Variants of an antibody Fv against a sigma factor domain protein

The target was the RNA polymerase sigma factor 70 region 4 type 2 domain-containing protein from Eubacteriales.

Target sequence: MIRNSAKVFADIELREVIYSALQQLKTEYQIILLKYYYQEKLIREIASEEGIPESTVKTKLKRGREKLKEILIKECVIDENEL

Starting Fv, numbered sequentially along each chain: VH: QVQLPESGPRLVKPSETLSLTCSVSGESVSRRYTYWTWIRQHPGKGLEWIGNIGADGNTYYSPSLKTRLTISIDTSKNQFYLRLNSATAADTAVYYCARLELVFDGGSLYWSILGVWGQGTTVTVSS VL: DIVMTQSPLSLPVTPGEPASISCRSSQSLLNIIGRSYLDWYLQKPGQSPQLLIYLVSNRFSGVPDRFSGSGSGTYFTLKISRVEAEDVGVYYCMQSFDFPYTFGQGTKVEIK

In silico complex, binder last:
Amino acid sequence: MIRNSAKVFADIELREVIYSALQQLKTEYQIILLKYYYQEKLIREIASEEGIPESTVKTKLKRGREKLKEILIKECVIDENEL
Amino acid sequence: QVQLPESGPRLVKPSETLSLTCSVSGESVSRRYTYWTWIRQHPGKGLEWIGNIGADGNTYYSPSLKTRLTISIDTSKNQFYLRLNSATAADTAVYYCARLELVFDGGSLYWSILGVWGQGTTVTVSS
Amino acid sequence: DIVMTQSPLSLPVTPGEPASISCRSSQSLLNIIGRSYLDWYLQKPGQSPQLLIYLVSNRFSGVPDRFSGSGSGTYFTLKISRVEAEDVGVYYCMQSFDFPYTFGQGTKVEIK
């Protein structure tokens, strides 16, 4: 698959924006989101590694995404009217 | 509420420069995480992306237009512009400005949506 | 350039009945995270285009739930579960996977 190099650069910058926002979350949410979305781990793997139930991992993922979205809106990265 | 009215001459002679203005209201043209976009629609045909400009002046142009195309931004007037040199009849179209925005989905960000469009302005290239 | 091909190009409908529009891309629009860069726009008569669906299946703000999108990779579908008179216009798919961004040819939906 061949992509335009300018588009590849634009997409790379988005990862840095997400990482900056993640640093503002409590460590428990930061770890869960990083493992799931960026290390591509299964919920079962995350539960085993963190020593918590799978249901707790799912709850933390949901809550973490909500908190991350709030930060992105507060920093004007995304528009709240798009919800 | 963001609005993006387009303005400029409705008639352009062949070989002359097509010049349009998009006046941004309701937010700053310098807004981070935003690209300001030109799109055109040819008579009886579909939509064609022309190019993007960010607040930092970084531009992305359609390859088919790149040699004739300049998109620019003026933060003091809160406007961005389209200039297309050496106009031909093929440049006759309705020209739209739009805002390209980020969306958050599944834990990630995407440059995906043209969520705000201007009303469009018709430009005819004819002798 | 990525070519976007819509079918059908003309779609006469009866109000209250479902409608379906397909869009095929000449290349996969799937990114490494598993999302496809495919959006749907509607241009009502005399109006500028408006966003309906982004990233295949997400309805934009204010879009009625009778509109839904599906698909992945190279084949995508927009469905209207019950067409209303206000739904007439030209529907476009667009890819934002790579520059230049490209649109399908449009599908004109009209009341028969």
């Amino acid at each position: 698959m061949i992509r335009n190099s300018a588009k590849v650069f634009a997409d790379i910058e988005l990862r840095e924006v997400i990482y900056s926002a993640l640093q503002q979350l409590k460590t428990e949410y930061q770890i869960i989101l990083l493992k799931y979305y960026y290390q591509e781990k299964l919920i079962r793997e995350i539960a085993s590694e963190e020593g918590i139930p799978e249901s707790t991992v799912k709850t933390k993922l949901k809550r973490g995404r909500e908190k991350l979205k709030e930060i992105l809106i507060k920093e004007c990265v995304i528009d709240e009217n798009e919800l | 509420q963001v609005q993006l009215p387009e303005s400029g001459p409705r008639l352009v002679k062949p070989s002359e420069t097509l010049s349009l203005t998009c006046s941004v209201s309701g937010e700053s043209v310098s807004r981070r995480y935003t690209y300001w976009t030109w799109i055109r629609q040819h008579p009886g045909k579909g939509l064609e992306w022309i190019g993007n400009i960010g607040a930092d002046g970084n531009t992305y142009y359609s390859p088919s237009l790149k040699t004739r195309l300049t998109i620019s931004i003026d933060t003091s007037k809160n406007q961005f512009y389209l200039r297309l040199n050496s106009a031909t009849a093929a440049d006759t179209a309705v020209y739209y400005c739009a805002r390209l925005e980020l969306v958050f989905d599944g834990g990630s960000l995407y440059w995906s949506i043209l969520g705000v469009w201007g009303q469009g302005t018709t430009v005819t290239v004819s002798s | 350039d990525i070519v976007m091909t819509q079918s059908p190009l003309s779609l006469p409908v009866t109000p209250g009945e479902p409608a379906s529009i397909s869009c095929r891309s000449s290349q996969s629009l799937l990114n490494i995270i598993g999302r496809s860069y495919l959006d749907w726009y509607l241009q009502k008569p005399g109006q500028s285009p408006q966003l309906l669906i982004y990233l295949v299946s997400n309805r934009f703000s204010g879009v009625p739930d009778r509109f839904s999108g599906s698909g992945s990779g190279t084949y995508f579908t927009l469905k209207i579960s019950r067409v209303e008179a206000e739904d007439v216009g030209v529907y476009y798919c667009m890819q934002s996977f790579d520059f230049p961004y490209t649109f399908g040819q449009g599908t004109k939906v009209e009341i028969k």

Every structure and binding outcome described here was predicted by computation, and none was measured.

The first variant made two changes, VH L102P and VL F60A, which produced a large gain in predicted binding. The proline, in CDR-H3, lay against target L14 as the leucine had, while the alanine gave up a contact with target E82. The contacts did not explain the gain, though proline may have steadied the loop. This variant became the template for further changes.

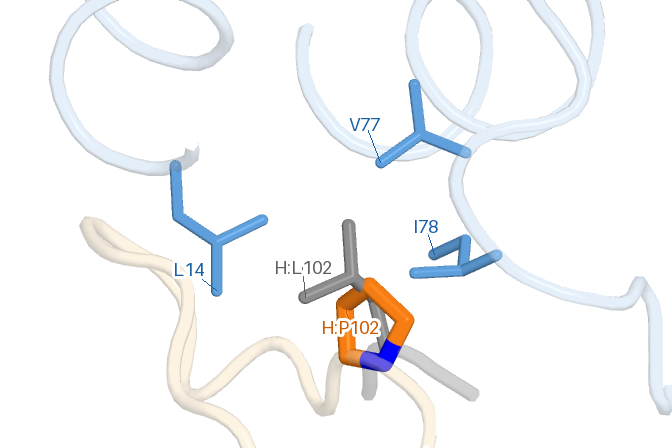
VH L102P near target L14, V77 and I78, with the old side chain gray, the new one orange and target residues blue. Each close-up shows one of several predicted models, with close polar atoms joined by dashes; the text follows the consensus of the predictions, so the two can differ.

VH L109F with VL D98G strongly disfavored modelled binding. VH L109 had nestled among target L14, V17, I18, L72 and V77, whereas VL D98 had only grazed target K7. The variant could not be placed reliably, perhaps because the ring was too bulky for that hydrophobic site, and the template stayed.

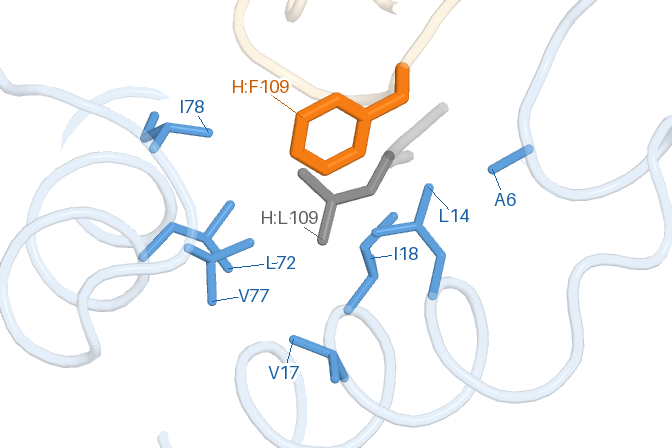
VH L109F among target L14, V17, I18, L72 and V77.

Next came VH F104N with VL Y37P, which seemed to hurt predicted binding badly. VH F104 had rested on target I18, L68, K69 and L72, while VL Y37 had made no lasting contact. No dependable complex emerged. A small amide plausibly suited that greasy patch poorly, though proline could also have distorted CDR-L1.

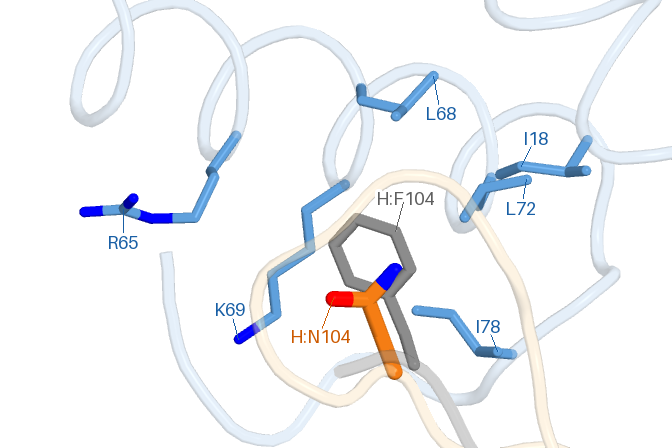
VH F104N, laid onto the template's pose, beside target I18, L68, K69 and L72.

When VH P102V and VH F104L were applied, computed binding went down sharply. The original residues had touched target L14 and the patch around target L68, respectively, and the variant's placement was uncertain. Both replacements were hydrophobic, which suggested that shape also mattered at one or both positions.

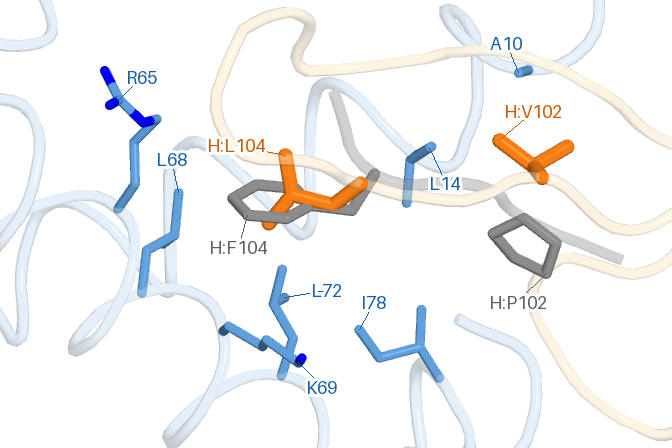
VH P102V and F104L with target L14, L68, K69 and L72.

Introduced into the template, VL I33E and VL D98S produced a loss in predicted binding. The glutamate traded a faint touch on target Y37 for a salt bridge with target R15, and the serine only skimmed the target's N-terminal segment. VL F99 gained a backbone hydrogen bond to target N4, but VH G107 lost its own to target Y38. The new interactions apparently did not cover the costs.

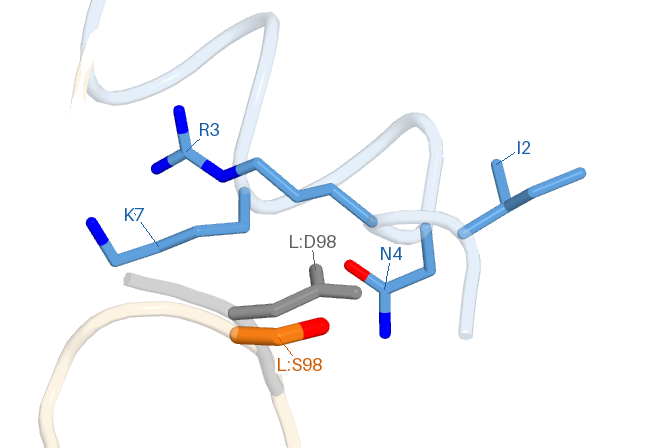
VL D98S near target R3, N4 and K7.

Within CDR-H3, VH E101R and VH I113A favored modelled binding. The glutamate had sat near target D79, like charge against like charge. Arginine formed a salt bridge there instead and hydrogen-bonded to the backbone of target V77. The alanine met target L83, which the isoleucine had not held, as did VH V103 and VL L51, while VH F104 reached target I78. Matching charge and making room for the target's tail may both have helped. This variant became the template.

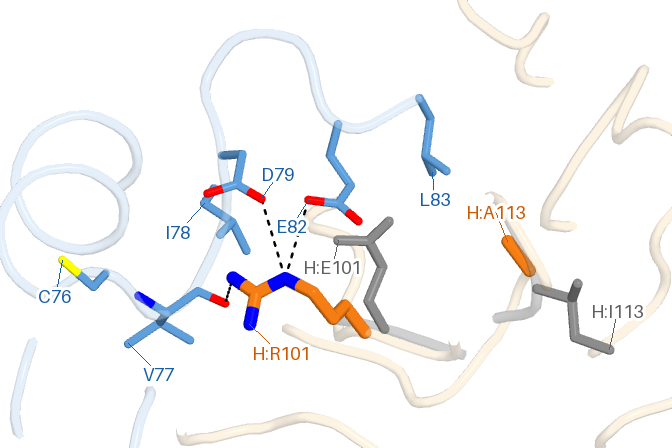
VH E101R and I113A with target V77, D79, E82 and L83.

The pairing of VH R31K and VH F104D appeared very damaging to predicted binding. VH R31 had formed a salt bridge with target D79, and VH F104 had covered the hydrophobic patch. No trustworthy pose was found. Since lysine kept the positive charge, the likelier cause was the cost of burying an aspartate.

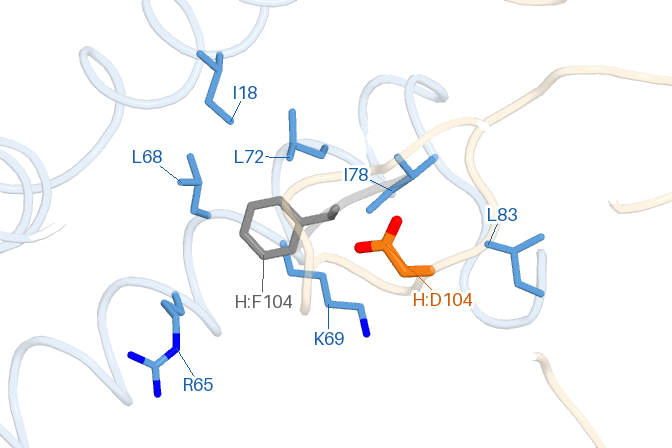
VH F104D, laid onto the template's pose, beside target I18, L68, L72 and I78.

With VH R99K and VH A113Q applied, computed binding fell. The lysine lost a marginal contact with target E82, which the glutamine only brushed. Target L83 slipped away from VH position 113, VH V103, VL L51 and VL Y54, suggesting that the longer glutamine crowded it out.

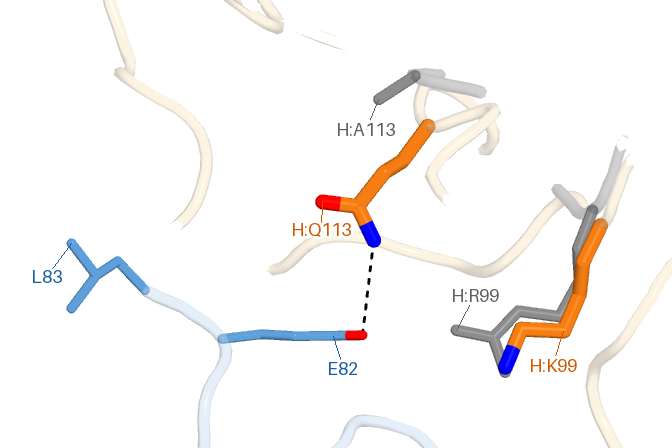
VH R99K and A113Q near target E82 and L83.

Putting VH R101E and VH W111V into the template produced a large predicted loss. Glutamate again faced target D79, and the arginine's salt bridge and hydrogen bond vanished. The tryptophan had covered target A10 and L14 and bonded to the A10 backbone. Valine kept only L14, adding a backbone hydrogen bond to target K7. Either change could have been costly.

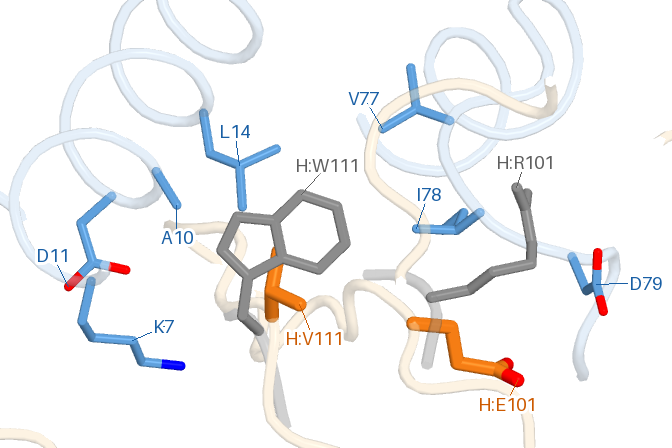
VH R101E and W111V with target K7, A10, L14, V77 and D79.

VH Y33D together with VL S96G heavily disfavored modelled binding. The tyrosine had leaned on target V17 and V77, and the serine had made a backbone hydrogen bond to target K7. The variant found no convincing position. An acid probably fitted poorly against the two valines, and glycine may have loosened CDR-L3.

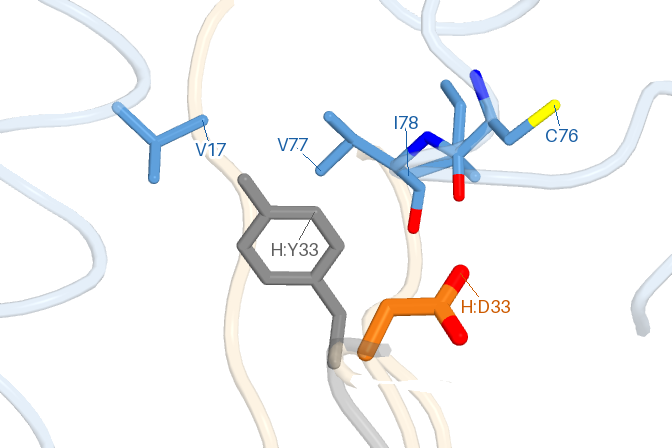
VH Y33D, laid onto the template's pose, near target V17 and V77.

Then VH W111T with VL I32S seemed to hurt predicted binding. Threonine made a backbone hydrogen bond to target K7 but left target A10 and L14, while the serine, like the isoleucine, hardly reached target E40. VH R32 gained a salt bridge with target E13, yet VL contacts with target M1, R3 and K7 were lost. The missing tryptophan ring was the more plausible cause.

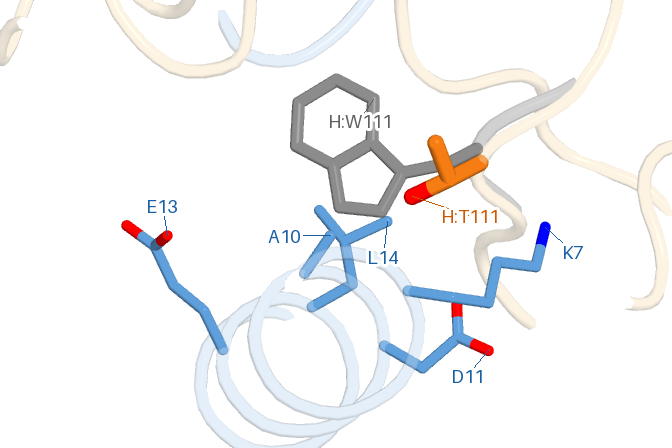
VH W111T beside target K7, A10, E13 and L14.

Once VH P102I and VH G107L were applied, computed binding dropped steeply. Isoleucine touched target V77 as well as L14, and leucine exchanged the glycine's backbone bond to target Y38 for contacts with target L22, L33, Y37 and L68. VH W111 also lost its bond to target A10. The added packing may have come at the expense of a loop shape that proline and glycine supported.

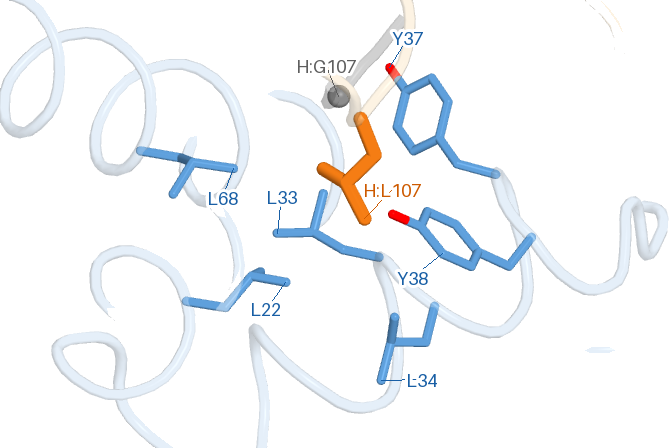
VH G107L among target L22, L33, Y37, Y38 and L68.

Brought into the template, VH V103Q and VH W111I produced a large loss in expected binding. Glutamine scarcely kept the valine's contact with target L83. Isoleucine held target L14 and made a backbone bond to target K7 but gave up target A10, and VL F99 parted from target A6 and K7. As before, removing the tryptophan accompanied a loss, though never as a lone change.

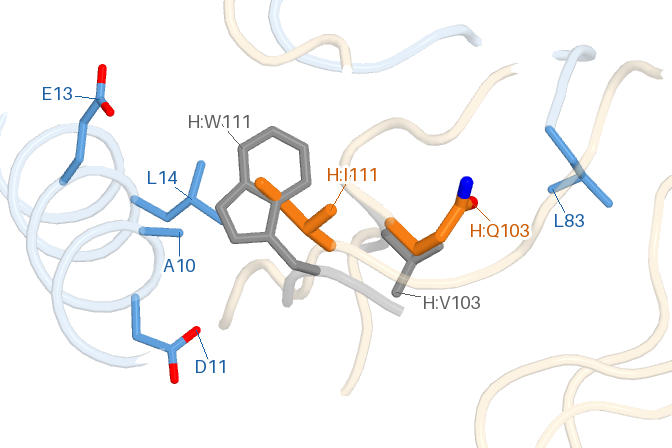
VH V103Q and W111I with target A10, L14 and L83.

In the binding loops, VH G106Q and VL Y37I favored predicted binding. Where glycine had merely approached target Y37, glutamine lay against it and formed a hydrogen bond. The VL change shed only faint contacts with target K7 and D11, and VH Y33 picked up target E13. The glutamine offered the readier explanation, although it was not tested alone. Both changes entered the template.

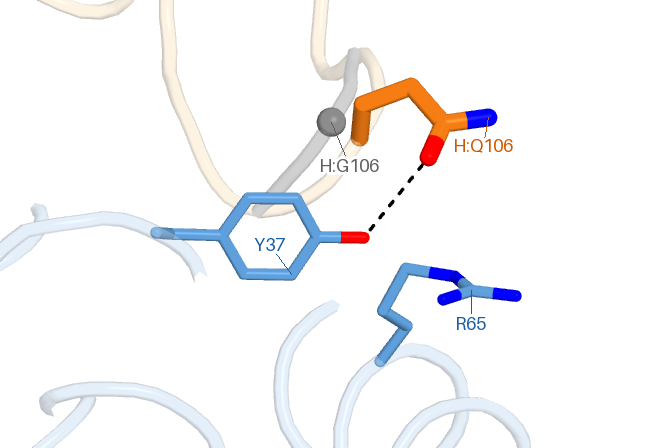
VH G106Q near target Y37 and R65.

A look at VL I33L with VL F99E suggested weaker modelled binding. Leucine preserved the contact with target Y38. The phenylalanine had spanned target N4, A6 and K7, but glutamate kept only K7, and neighboring VL residues lost packing on target R3 and K7. A complementary charge seemed a poor substitute for the ring's broad surface.

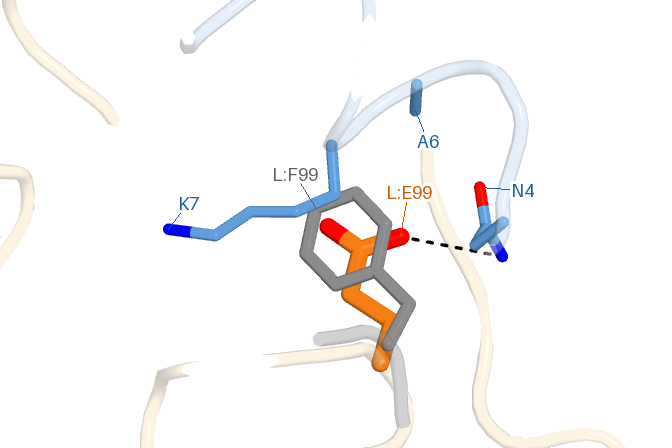
VL F99E beside target N4, A6 and K7.

When VH F104W and VH A113P were applied, predicted binding went far down. Tryptophan kept the phenylalanine's partners and added target R65, and proline still touched target L83. However, VH R31 and VH R101 lost their salt bridges with target D79. The larger ring or the constrained backbone may have displaced the target's tail.

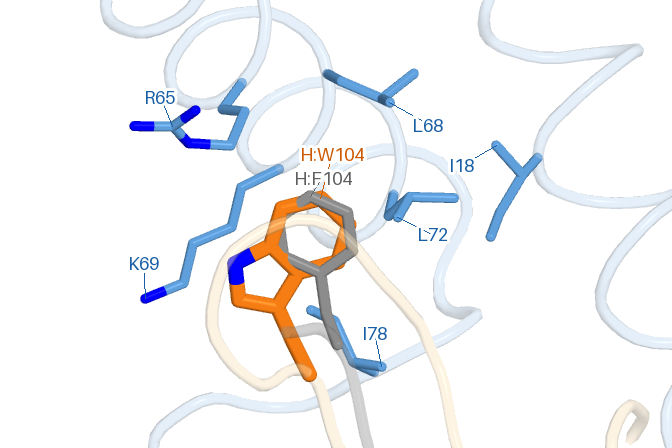
VH F104W among target I18, R65, L68, K69, L72 and I78.

Introducing VH Y35L and VL F99H produced a loss in computed binding. The tyrosine had touched target A10 and the phenylalanine target N4, A6 and K7, but neither replacement held a stable contact. VH Y60 also left target A6, and VH Q106 lost its hydrogen bond to target Y37. Both original rings may have helped seat the target's first helix.

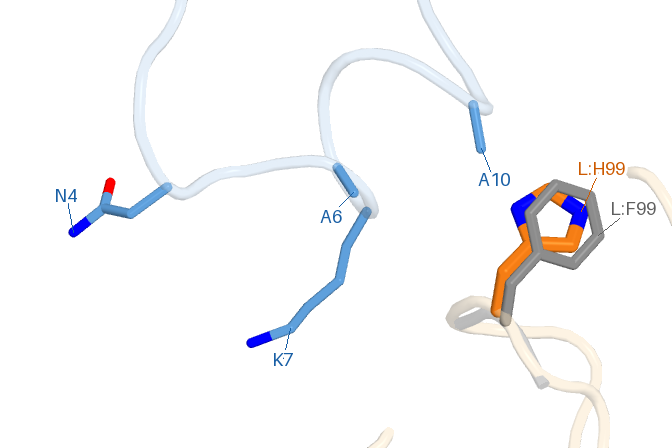
VL F99H near target N4, A6, K7 and A10.

The best design overall carried VH E101R, L102P, G106Q and I113A with VL Y37I and F60A. It was predicted to bind far better than the start, with a confidently modelled interface.

Final sequence: VH: QVQLPESGPRLVKPSETLSLTCSVSGESVSRRYTYWTWIRQHPGKGLEWIGNIGADGNTYYSPSLKTRLTISIDTSKNQFYLRLNSATAADTAVYYCARLRPVFDQGSLYWSALGVWGQGTTVTVSS VL: DIVMTQSPLSLPVTPGEPASISCRSSQSLLNIIGRSILDWYLQKPGQSPQLLIYLVSNRASGVPDRFSGSGSGTYFTLKISRVEAEDVGVYYCMQSFDFPYTFGQGTKVEIK

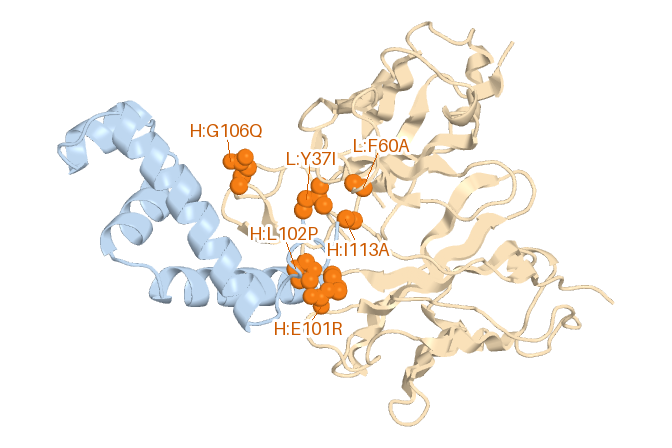
The final complex, with the target pale blue, the binder pale orange and side chains that differ from the start as orange spheres.

Because changes came in pairs, the preferences at single positions remained inferences. The predictions favored a hydrophobic CDR-H3 core against the target's helices: VH F104 on target I18, L68 and L72, VH L109 around target L14 and V17, and VH W111 over target A10. They favored proline at VH 102 and glycine at VH 107, probably for loop shape, and a hydrogen-bonding glutamine at VH 106 for target Y37. The target's acidic tail suited arginines at VH 31, 99 and 101, facing target D79 and E82, with a small alanine at VH 113 leaving room for target L83. Aromatic rings at VH 33, VH 35 and VL 99 covered the target's first helix.

The predictions disfavored acid near target D79, polar or resized side chains in the hydrophobic core, and the loss of those flanking rings. Extra contacts brought no expected benefit in variants that gave up the backbone bond to target Y38 or the salt bridges to target D79.